Fitting an antibody Fv to a bacterial endonuclease domain

A tyrosine on a strand, preceded by a run of acidic residues and followed by a leucine and another tyrosine, was the landmark of this site. The target was a bacterial restriction endonuclease domain-containing protein, and the binder was an antibody Fv.

Target: MDVPTATQFAICIRSDDPDLLTPRKIYQILPDTSAARSSYLRVVDNEGEDYLYPSQCFIRVEFAPDIERVLLQVP

Starting Fv: VH: EVQLVQSGAEVKKPGESLKISCKGSGYNFNNHGIGWVRQMPGEGLEWLGIIEPLFSETKYSPSFQGQVTISVDKSINTAYLHWSSLKASDTAMYFCARTRKGIRSNGFSYVYFDPWGQGTLVTVSS VL: EIQMTQSPSTLSASVGDRVTITCRASQSISKYLAWYQQKPGKAPKLLIYKASTLQSGVPSRFSASGSGTEFTLTISGLQPDDFATYYCQQSYSTPGAFGQGTKVEIK

Modelled complex:
Amino acid sequence: MDVPTATQFAICIRSDDPDLLTPRKIYQILPDTSAARSSYLRVVDNEGEDYLYPSQCFIRVEFAPDIERVLLQVP
Amino acid sequence: EVQLVQSGAEVKKPGESLKISCKGSGYNFNNHGIGWVRQMPGEGLEWLGIIEPLFSETKYSPSFQGQVTISVDKSINTAYLHWSSLKASDTAMYFCARTRKGIRSNGFSYVYFDPWGQGTLVTVSS
Amino acid sequence: EIQMTQSPSTLSASVGDRVTITCRASQSISKYLAWYQQKPGKAPKLLIYKASTLQSGVPSRFSASGSGTEFTLTISGLQPDDFATYYCQQSYSTPGAFGQGTKVEIK
């Protein structure tokens, strides 16, 4: 009955710390209700940890399900 | 070069107000927290509080809640530590420091600091 | 809030010695621990973050390990520049409490 929430992705378009976010790289977005209301995204950064970043640093993207599956398996 | 430059040393009397400053340069000021750390003479480091400049969100140590105010002026990339009424026990070295990441929306923040400002010595004597 | 306890408070050592400083958290902080070096009259300097990651420009004689509640900083082959006070800090949550410090002195 319930449809799973699709995993979201975004492309970083601006970073002031390339060790944490690399411009033009694809990042996984995690659900966060407070972040959505505050113009922030919960992003798994280059350190592999989720954190809040300004949404202006990203462009959201949607991928076909088979592409999403592959992206989630990449380390 | 990422730098934090603090205002100069202060000599004040009990009951006076004071605002010390910390100016950031060489990075996007709005994307990093600024923390304040106190070091009393001959003592260790004490975490006072942190501000995220973009939303002016603050979190204070419970020990300092209500005793100081942390604020920011984003137009000049500057954070402030403010006392409305100084006490002799406020005599200390005060450091500002930049967090590597901002404040998490769930009320937790990663608070390790790099770089630090040079410190501002505040002396309060009657 | 999370309490951080360092040991020892003071440590006497000679150039060339291997020294170890311990930091204990009152509850698990995972790997979210930083180490700082401070010399008199100076601001602290970040040495280690995320328990074991060496900050850029820090000499390789510094190393650190730990997770959960027990953490160590090790200096292998102590140099004259290493006589200072060292602080741990939990970076898991606010307030990001510091340990009380460990002063490393010349024996």
């Amino acid at each position: 009955m319930d449809v799973p929430t699709a995993t979201q992705f975004a492309i970083c378009i601006r970073s002031d710390d390339p060790d944490l976010l690399t411009p033009r790289k694809i990042y996984q977005i995690l659900p966060d209700t407070s972040a959505a209301r505050s113009s922030y995204l919960r992003v798994v950064d280059n350190e592999g940890e989720d954190y809040l970043y300004p949404s202006q640093c990203f462009i959201r993207v949607e991928f076909a399900p088979d592409i999403e599956r592959v992206l989630l398996q990449v380390p | 070069e990422v730098q934090l430059v603090q205002s100069g040393a202060e000599v004040k009397k009990p009951g006076e107000s004071l605002k010390i400053s910390c100016k950031g340069s060489g990075y996007n000021f709005n994307n990093h927290g600024i923390g304040w750390v106190r070091q009393m003479p001959g003592e260790g480091l004490e975490w006072l509080g942190i501000i995220e400049p973009l939303f002016s969100e603050t979190k204070y140590s419970p020990s300092f809640q209500g005793q100081v105010t942390i604020s920011v002026d984003k137009s000049i990339n500057t954070a402030y530590l403010h006392w409305s009424s100084l006490k002799a026990s406020d005599t200390a070295m005060y450091f500002c420091a930049r967090t590597r990441k901002g404040i998490r929306s769930n009320g937790f923040s990663y608070v390790y600091f790099d770089p630090w400002g040079q410190g501002t010595l505040v002396t309060v004597s009657s | 809030e999370i309490q951080m306890t360092q040991s020892p408070s003071t440590l006497s050592a000679s150039v060339g010695d291997r020294v170890t400083i311990t930091c204990r958290a009152s509850q698990s902080i995972s790997k979210y621990l930083a180490w700082y070096q401070q010399k008199p009259g100076k601001a602290p300097k970040l040495l280690i973050y995320k328990a074991s990651t060496l900050q850029s420009g820090v000499p390789s004689r510094f190393s650190a390990s730990g997770s959960g509640t027990e953490f160590t900083l090790t200096i292998s082959g102590l140099q004259p520049d290493d006589f200072a006070t060292y602080y741990c800090q939990q970076s898991y949550s606010t307030p990001g409490a510091f340990g009380q410090g460990t002063k490393v002195e010349i024996k």

Nothing was measured in a laboratory: every structure and every outcome was a computed prediction. Binder residues are marked VH or VL and numbered sequentially along each chain. Each variant was built on and compared with the reference, the best design so far. The first reference was the starting Fv, which could not be placed reliably on the target.

Mutating VH asparagine 28 to serine gave a tie with the reference in predicted binding. Neither polar side chain at this CDR-H1 position yielded a dependable pose, so there were no contacts to compare. The asparagine stayed.

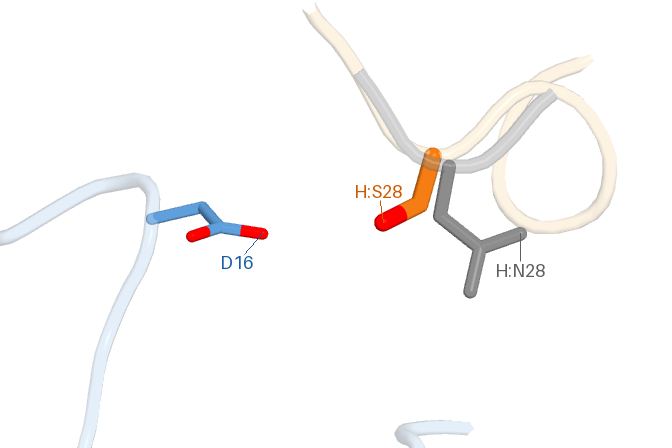
VH asparagine 28 to serine near target Asp16, with the old binder laid onto the new pose, the old side chain gray, the new one orange and the target blue. These views use one predicted model apiece and draw its polar contacts as dashes; the discussion ignores those that don't recur across predictions.

Once VH histidine 32 was changed to tyrosine and VH arginine 100 to tryptophan, the predicted interaction was undermined. The pair added aromatic bulk to CDR-H1 and CDR-H3 and removed a positive charge. With the pose still uncertain, no contact could explain the loss, and both mutations were dropped.

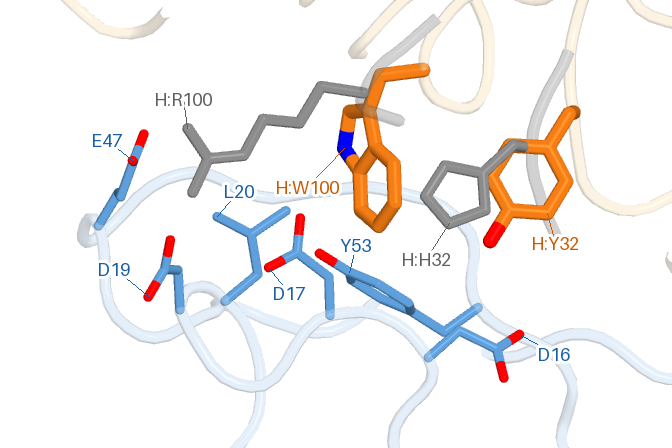
VH histidine 32 to tyrosine and arginine 100 to tryptophan, with target Asp16, Asp17, Leu20, Glu47 and Tyr53.

The variant carrying VH isoleucine 103 to valine and VH tyrosine 110 to lysine was predicted to grip the target more tightly. A credible pose emerged, with CDR-H3 residues VH Val103 grazing target Leu52 and VH Lys110 just reaching target Glu49 and Tyr51. A lysine plausibly suited this acidic stretch, although neither mutation was tested alone. This variant became the reference.

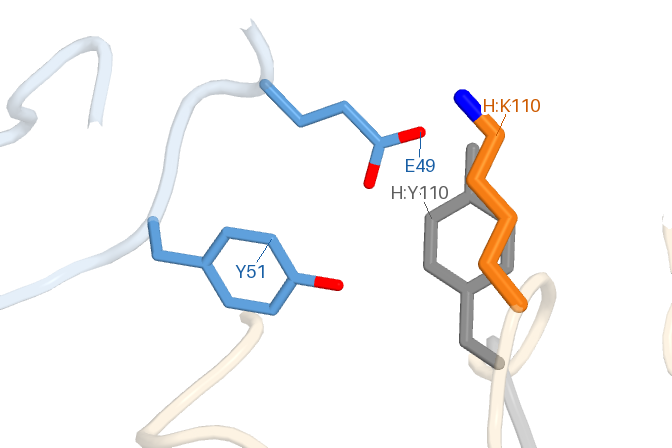
VH tyrosine 110 to lysine beside target Glu49 and Tyr51, with the old binder laid onto the new pose.

Changing VH arginine 104 to leucine left predicted affinity about level. The arginine in CDR-H3 had no consistent partner at this stage, whereas the leucine rested against target Leu52. That hydrophobic contact brought no evident advantage, and the arginine was retained.

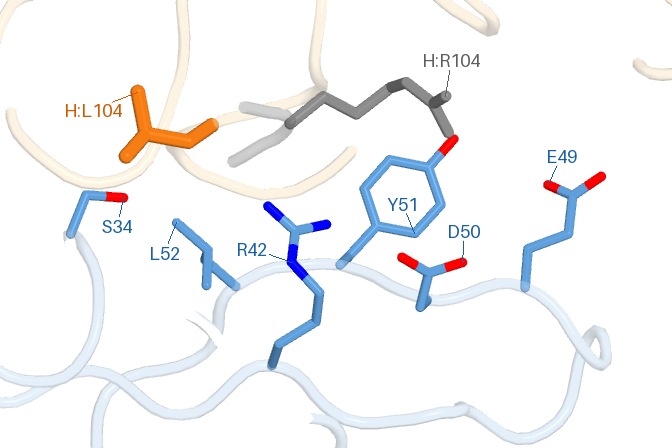
VH arginine 104 to leucine, with target Arg42, Asp50, Tyr51 and Leu52.

Set against the reference, VH phenylalanine 55 to tyrosine came out even in predicted binding. In CDR-H2, the phenylalanine had brushed target Ser34 and Ser38, while the tyrosine settled against Ser38. Either ring seemed acceptable beside this helix, and the reference stood.

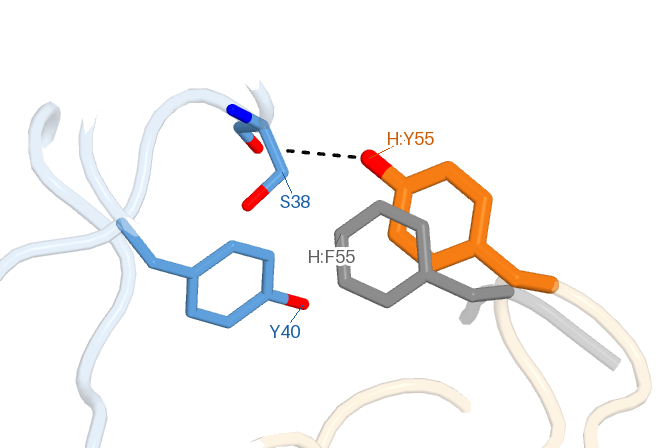
VH phenylalanine 55 to tyrosine near target Ser38 and Tyr40, with the old binder laid onto the new pose.

With VH glutamate 52 changed to asparagine and VH leucine 54 to isoleucine, the modelled interaction was strengthened. In CDR-H2, position 52 made no lasting contact in either form, and position 54 lay against target Tyr40 in both. Elsewhere, VH Phe55 gained packing with target Ser34, VH Arg104 a salt bridge to target Asp50, and VH Ser105 a hydrogen bond to target Asp32, while VL Lys50 lost its salt bridge to target Glu47. Removing a negative charge may have helped the loops settle on an acidic surface, but the two effects were not separated. Both mutations were kept.

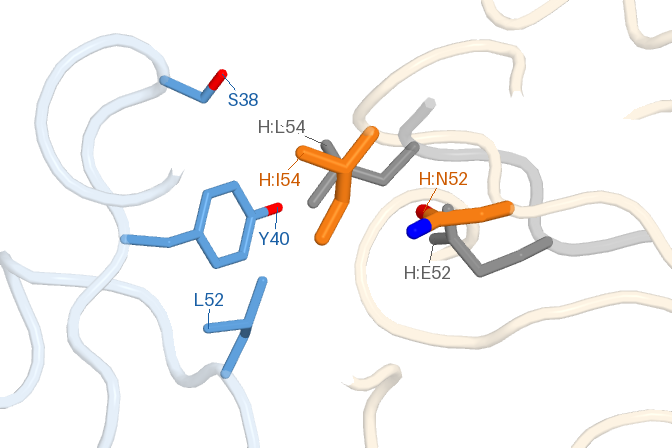
VH glutamate 52 to asparagine and leucine 54 to isoleucine, with target Ser38, Tyr40 and Leu52.

The form with VH isoleucine 54 to leucine and VH serine 105 to glycine was expected to hold the target less tightly. VH position 54 still met target Tyr40. In CDR-H3, however, the serine had hydrogen-bonded to target Asp32 and leaned on Leu52, whereas glycine only skimmed target Arg42 and Leu52. The missing hydroxyl was the likelier cause, though unproven, and the pair was discarded.

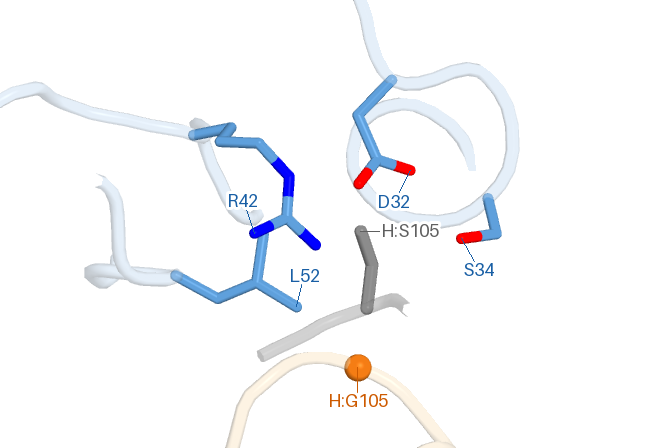
VH serine 105 to glycine, with target Asp32, Ser34, Arg42 and Leu52.

Mutating VH glycine 102 to histidine brought a gain in predicted affinity. The glycine had scarcely reached target Tyr51 and Leu52; the histidine hydrogen-bonded to the Leu52 backbone and packed against target Tyr53. Its polar ring apparently filled unused space between CDR-H3 and the strand. VH Phe55 also met target Ala35, and VL Lys50 regained target Glu47. In exchange, VH Arg100 and VL Tyr49 lost their bonds to that glutamate, and VH Lys110 lost a backbone hydrogen bond to target Tyr51. The histidine was carried forward.

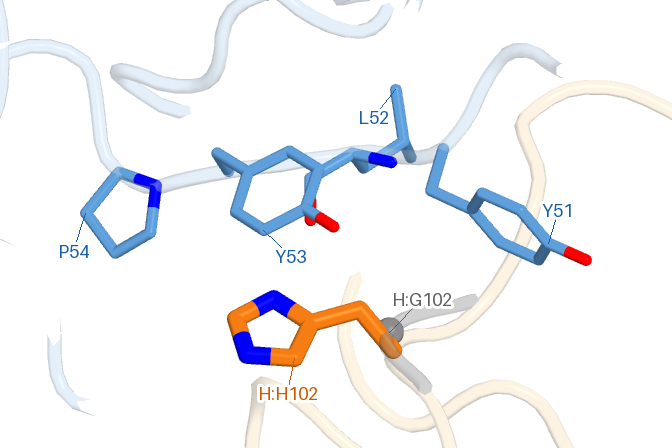
VH glycine 102 to histidine, with target Tyr51, Leu52, Tyr53 and Pro54.

When VH glutamate 57 to lysine was compared with the reference, the predicted advantage went to the variant. Neither CDR-H2 side chain engaged the target steadily, although VH His102 gained a hydrogen bond to target Asp16. The charge reversal may have improved long-range attraction to the acidic site. The lysine joined the reference.

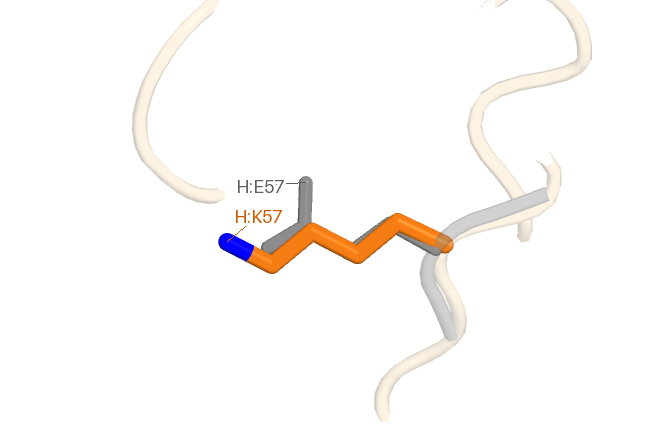
VH glutamate 57 to lysine, with no target residue close enough to be drawn.

Once VH lysine 101 was changed to threonine, the predicted interaction was severely undermined. This CDR-H3 lysine had lain along target Leu20, Glu47 and Tyr51 and formed salt bridges to Asp45 and Glu47. Threonine, short and uncharged, kept only the Tyr51 contact. The links from VH Phe55 to target Ala35 and VH His102 to target Asp16 also disappeared. New bonds from VH Arg100 to target Glu47 and VL Tyr32 to target Glu49 evidently could not compensate, so the lysine stayed.

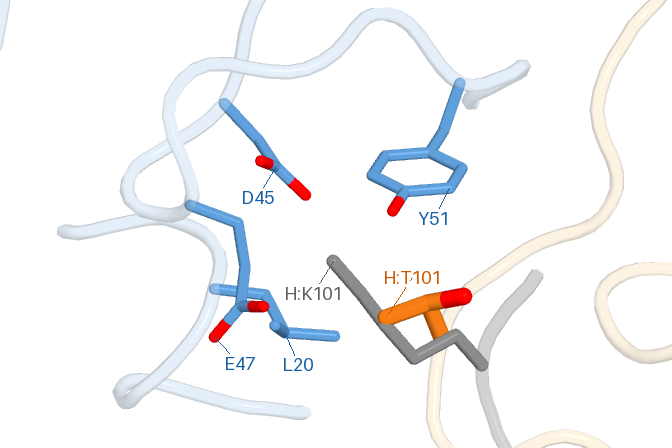
VH lysine 101 to threonine, with target Leu20, Asp45, Glu47 and Tyr51.

The variant combining VH asparagine 30 to phenylalanine with VH serine 105 to arginine was predicted to grip far less tightly. The asparagine had lightly touched target Tyr40, and the serine had engaged target Asp32 and Leu52; afterward no reliable pose remained. Either larger side chain might have crowded the interface, and neither was kept.

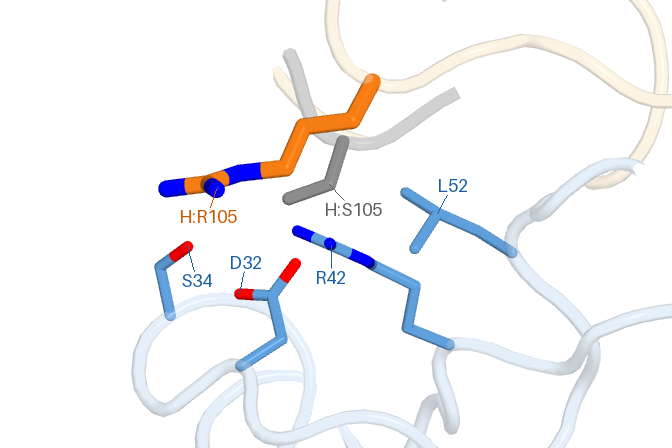
VH serine 105 to arginine, with target Asp32, Ser34, Arg42 and Leu52.

Together, VH asparagine 28 to leucine and VH isoleucine 54 to leucine raised predicted affinity. VH position 28 traded a faint contact with target Tyr40 for one with Pro54, and VH position 54 moved from target Tyr40 and Leu52 to Ser38 and Tyr40. Target Glu49 gained a salt bridge from VH Lys101 and a hydrogen bond from VL Tyr32. VH His102 added packing against target Asp16, while VH Phe55 left target Ala35. These scattered changes suggested a small reseating of the Fv, attributable to neither mutation alone. Both were adopted.

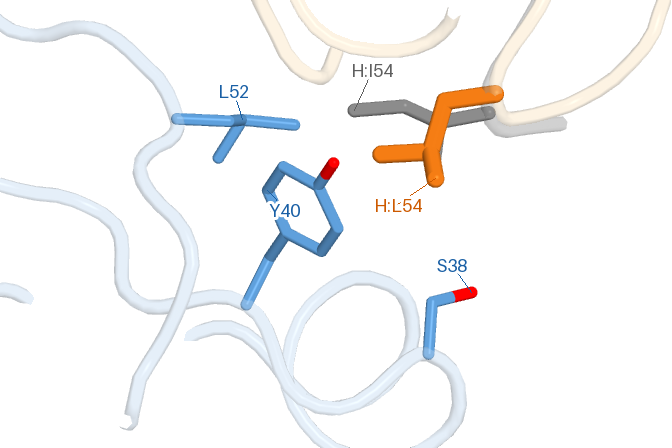
VH isoleucine 54 to leucine, with target Ser38, Tyr40 and Leu52.

For VH asparagine 31 to aspartate, predicted binding favored the reference by a wide margin. The CDR-H1 asparagine had hydrogen-bonded to target Tyr40 and rested on Pro54, but the variant could not be placed with confidence. Aspartate has nearly the same shape, which pointed to its negative charge or the lost amide donor as the cause. It was rejected.

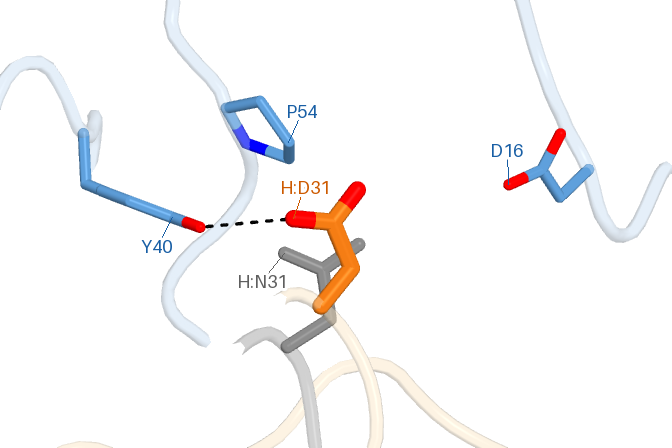
VH asparagine 31 to aspartate, with target Asp16, Tyr40 and Pro54.

After VH phenylalanine 55 was changed to serine and VH serine 105 to glycine, the modelled interaction was greatly weakened. The pair removed a ring that had covered target Ser34 and Leu52 and a hydroxyl that had bonded to target Asp32, and the pose became uncertain. Both losses may have contributed, and the reference was unchanged.

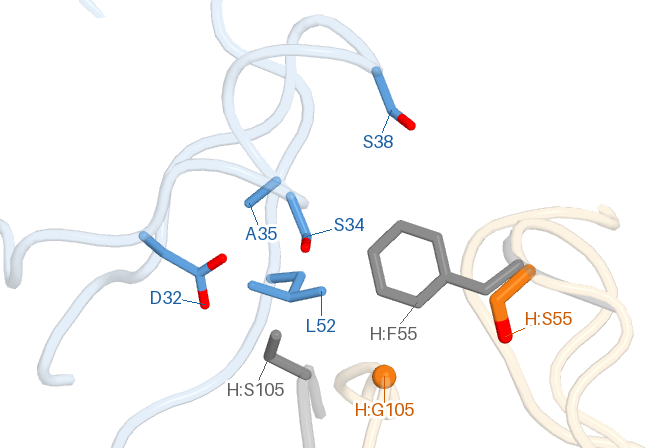
VH phenylalanine 55 to serine and serine 105 to glycine, laid onto the earlier design's pose beside target Asp32, Ser34, Ala35, Ser38 and Leu52.

The form bearing VH leucine 54 to alanine and VH arginine 104 to serine was computed to hold the target far more loosely. The leucine had packed against target Ser38 and Tyr40. The arginine by now lay along target Tyr51 and held Asp50 through a salt bridge and a hydrogen bond to its backbone. No trustworthy pose survived, presumably because the shorter side chains could not reach these partners, although the loss could not be apportioned. Both mutations were dropped.

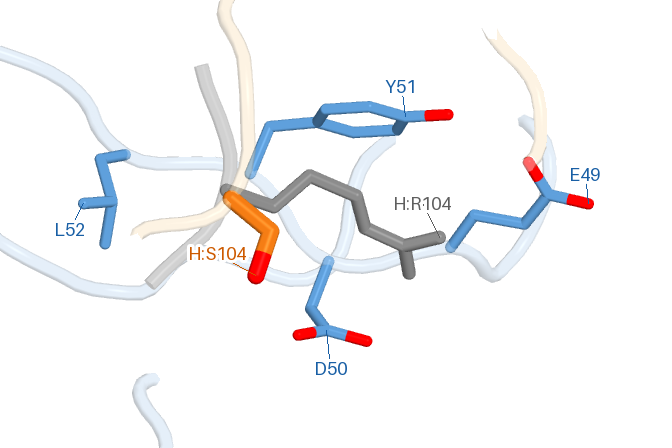
VH arginine 104 to serine, laid onto the earlier design's pose beside target Glu49, Asp50, Tyr51 and Leu52.

Mutating VH asparagine 31 to tyrosine caused a large loss of predicted affinity. The asparagine's contacts with target Tyr40 and Pro54 gave way to an unsettled pose. Taken with the aspartate result, this suggested a position suited to a side chain both small and neutral. The asparagine remained.

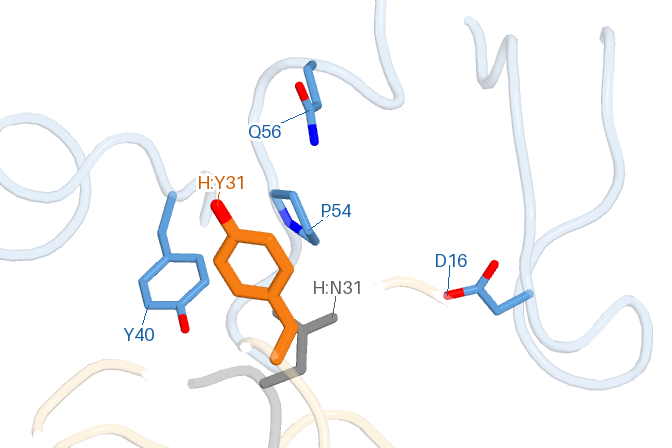
VH asparagine 31 to tyrosine, with target Asp16, Tyr40, Pro54 and Gln56.

Compared with the reference, VH arginine 100 to alanine fell far behind in predicted binding. The arginine had only grazed target Asp17 and Leu20, so its contacts did not explain why the variant lacked a dependable pose. It may have supplied useful positive charge or supported the shape of CDR-H3. The alanine was discarded.

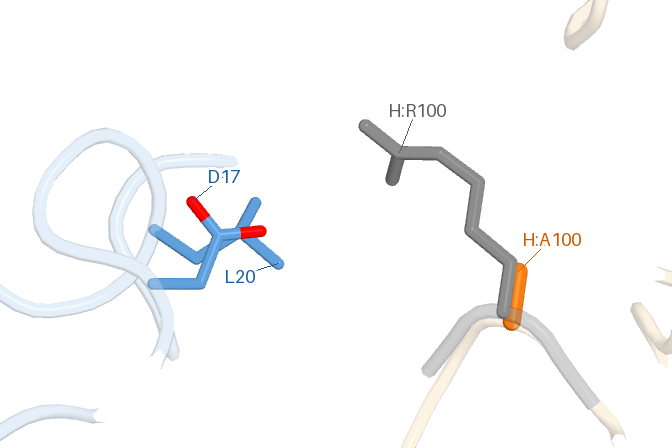
VH arginine 100 to alanine, laid onto the earlier design's pose beside target Asp17 and Leu20.

The best design overall therefore carried VH asparagine 28 to leucine, glutamate 52 to asparagine, glutamate 57 to lysine, glycine 102 to histidine, isoleucine 103 to valine and tyrosine 110 to lysine. VH position 54 had returned to leucine, and VL was unchanged. Its interface was modelled with confidence, and its predicted binding was far better than that of the starting Fv.

Final Fv: VH: EVQLVQSGAEVKKPGESLKISCKGSGYLFNNHGIGWVRQMPGEGLEWLGIINPLFSKTKYSPSFQGQVTISVDKSINTAYLHWSSLKASDTAMYFCARTRKHVRSNGFSKVYFDPWGQGTLVTVSS VL: EIQMTQSPSTLSASVGDRVTITCRASQSISKYLAWYQQKPGKAPKLLIYKASTLQSGVPSRFSASGSGTEFTLTISGLQPDDFATYYCQQSYSTPGAFGQGTKVEIK

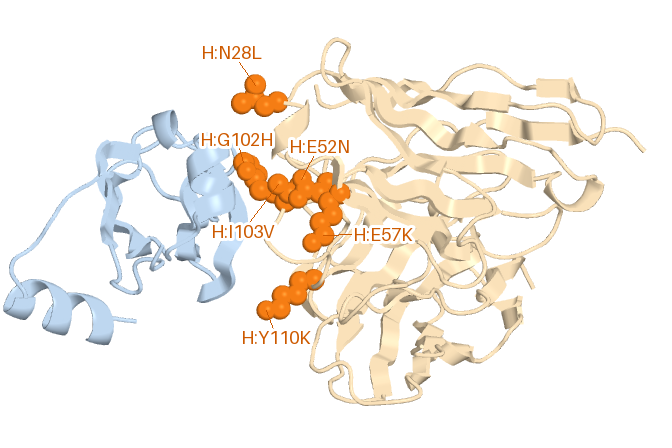
The whole final complex, with the target pale blue, the binder pale orange and the side chains that differ from the start as orange spheres.

The predictions favored a binder that met the target's acidic stretch with long, positive side chains. VH Lys101 bridged target Asp45, Glu47 and Glu49, while VH Arg104, VH Lys110 and VL Lys50 paired with target Asp50, Glu49 and Glu47, respectively. VL Tyr32 added a hydrogen bond to target Glu49. Nearby, the preferred CDR-H3 offered a polar ring at VH 102 for target Asp16, Tyr53 and the Leu52 backbone, a compact hydrophobic residue at VH 103 that paired backbone to backbone with target Leu52, and a small hydroxyl at VH 105 for target Asp32.

On the flank, the models favored a neutral amide at VH 31 for target Tyr40 and Pro54, an aliphatic side chain at VH 54 for target Ser38 and Tyr40, and an aromatic ring at VH 55 beside the helix. They disfavored acidic residues at VH 31 and 57, bulk at VH 31, and shortening VH Lys101 or even the lightly engaged VH Arg100. On the evidence of paired mutations only, they also disfavored replacing VH Ser105 or trimming VH 54, 55 and 104 to small side chains.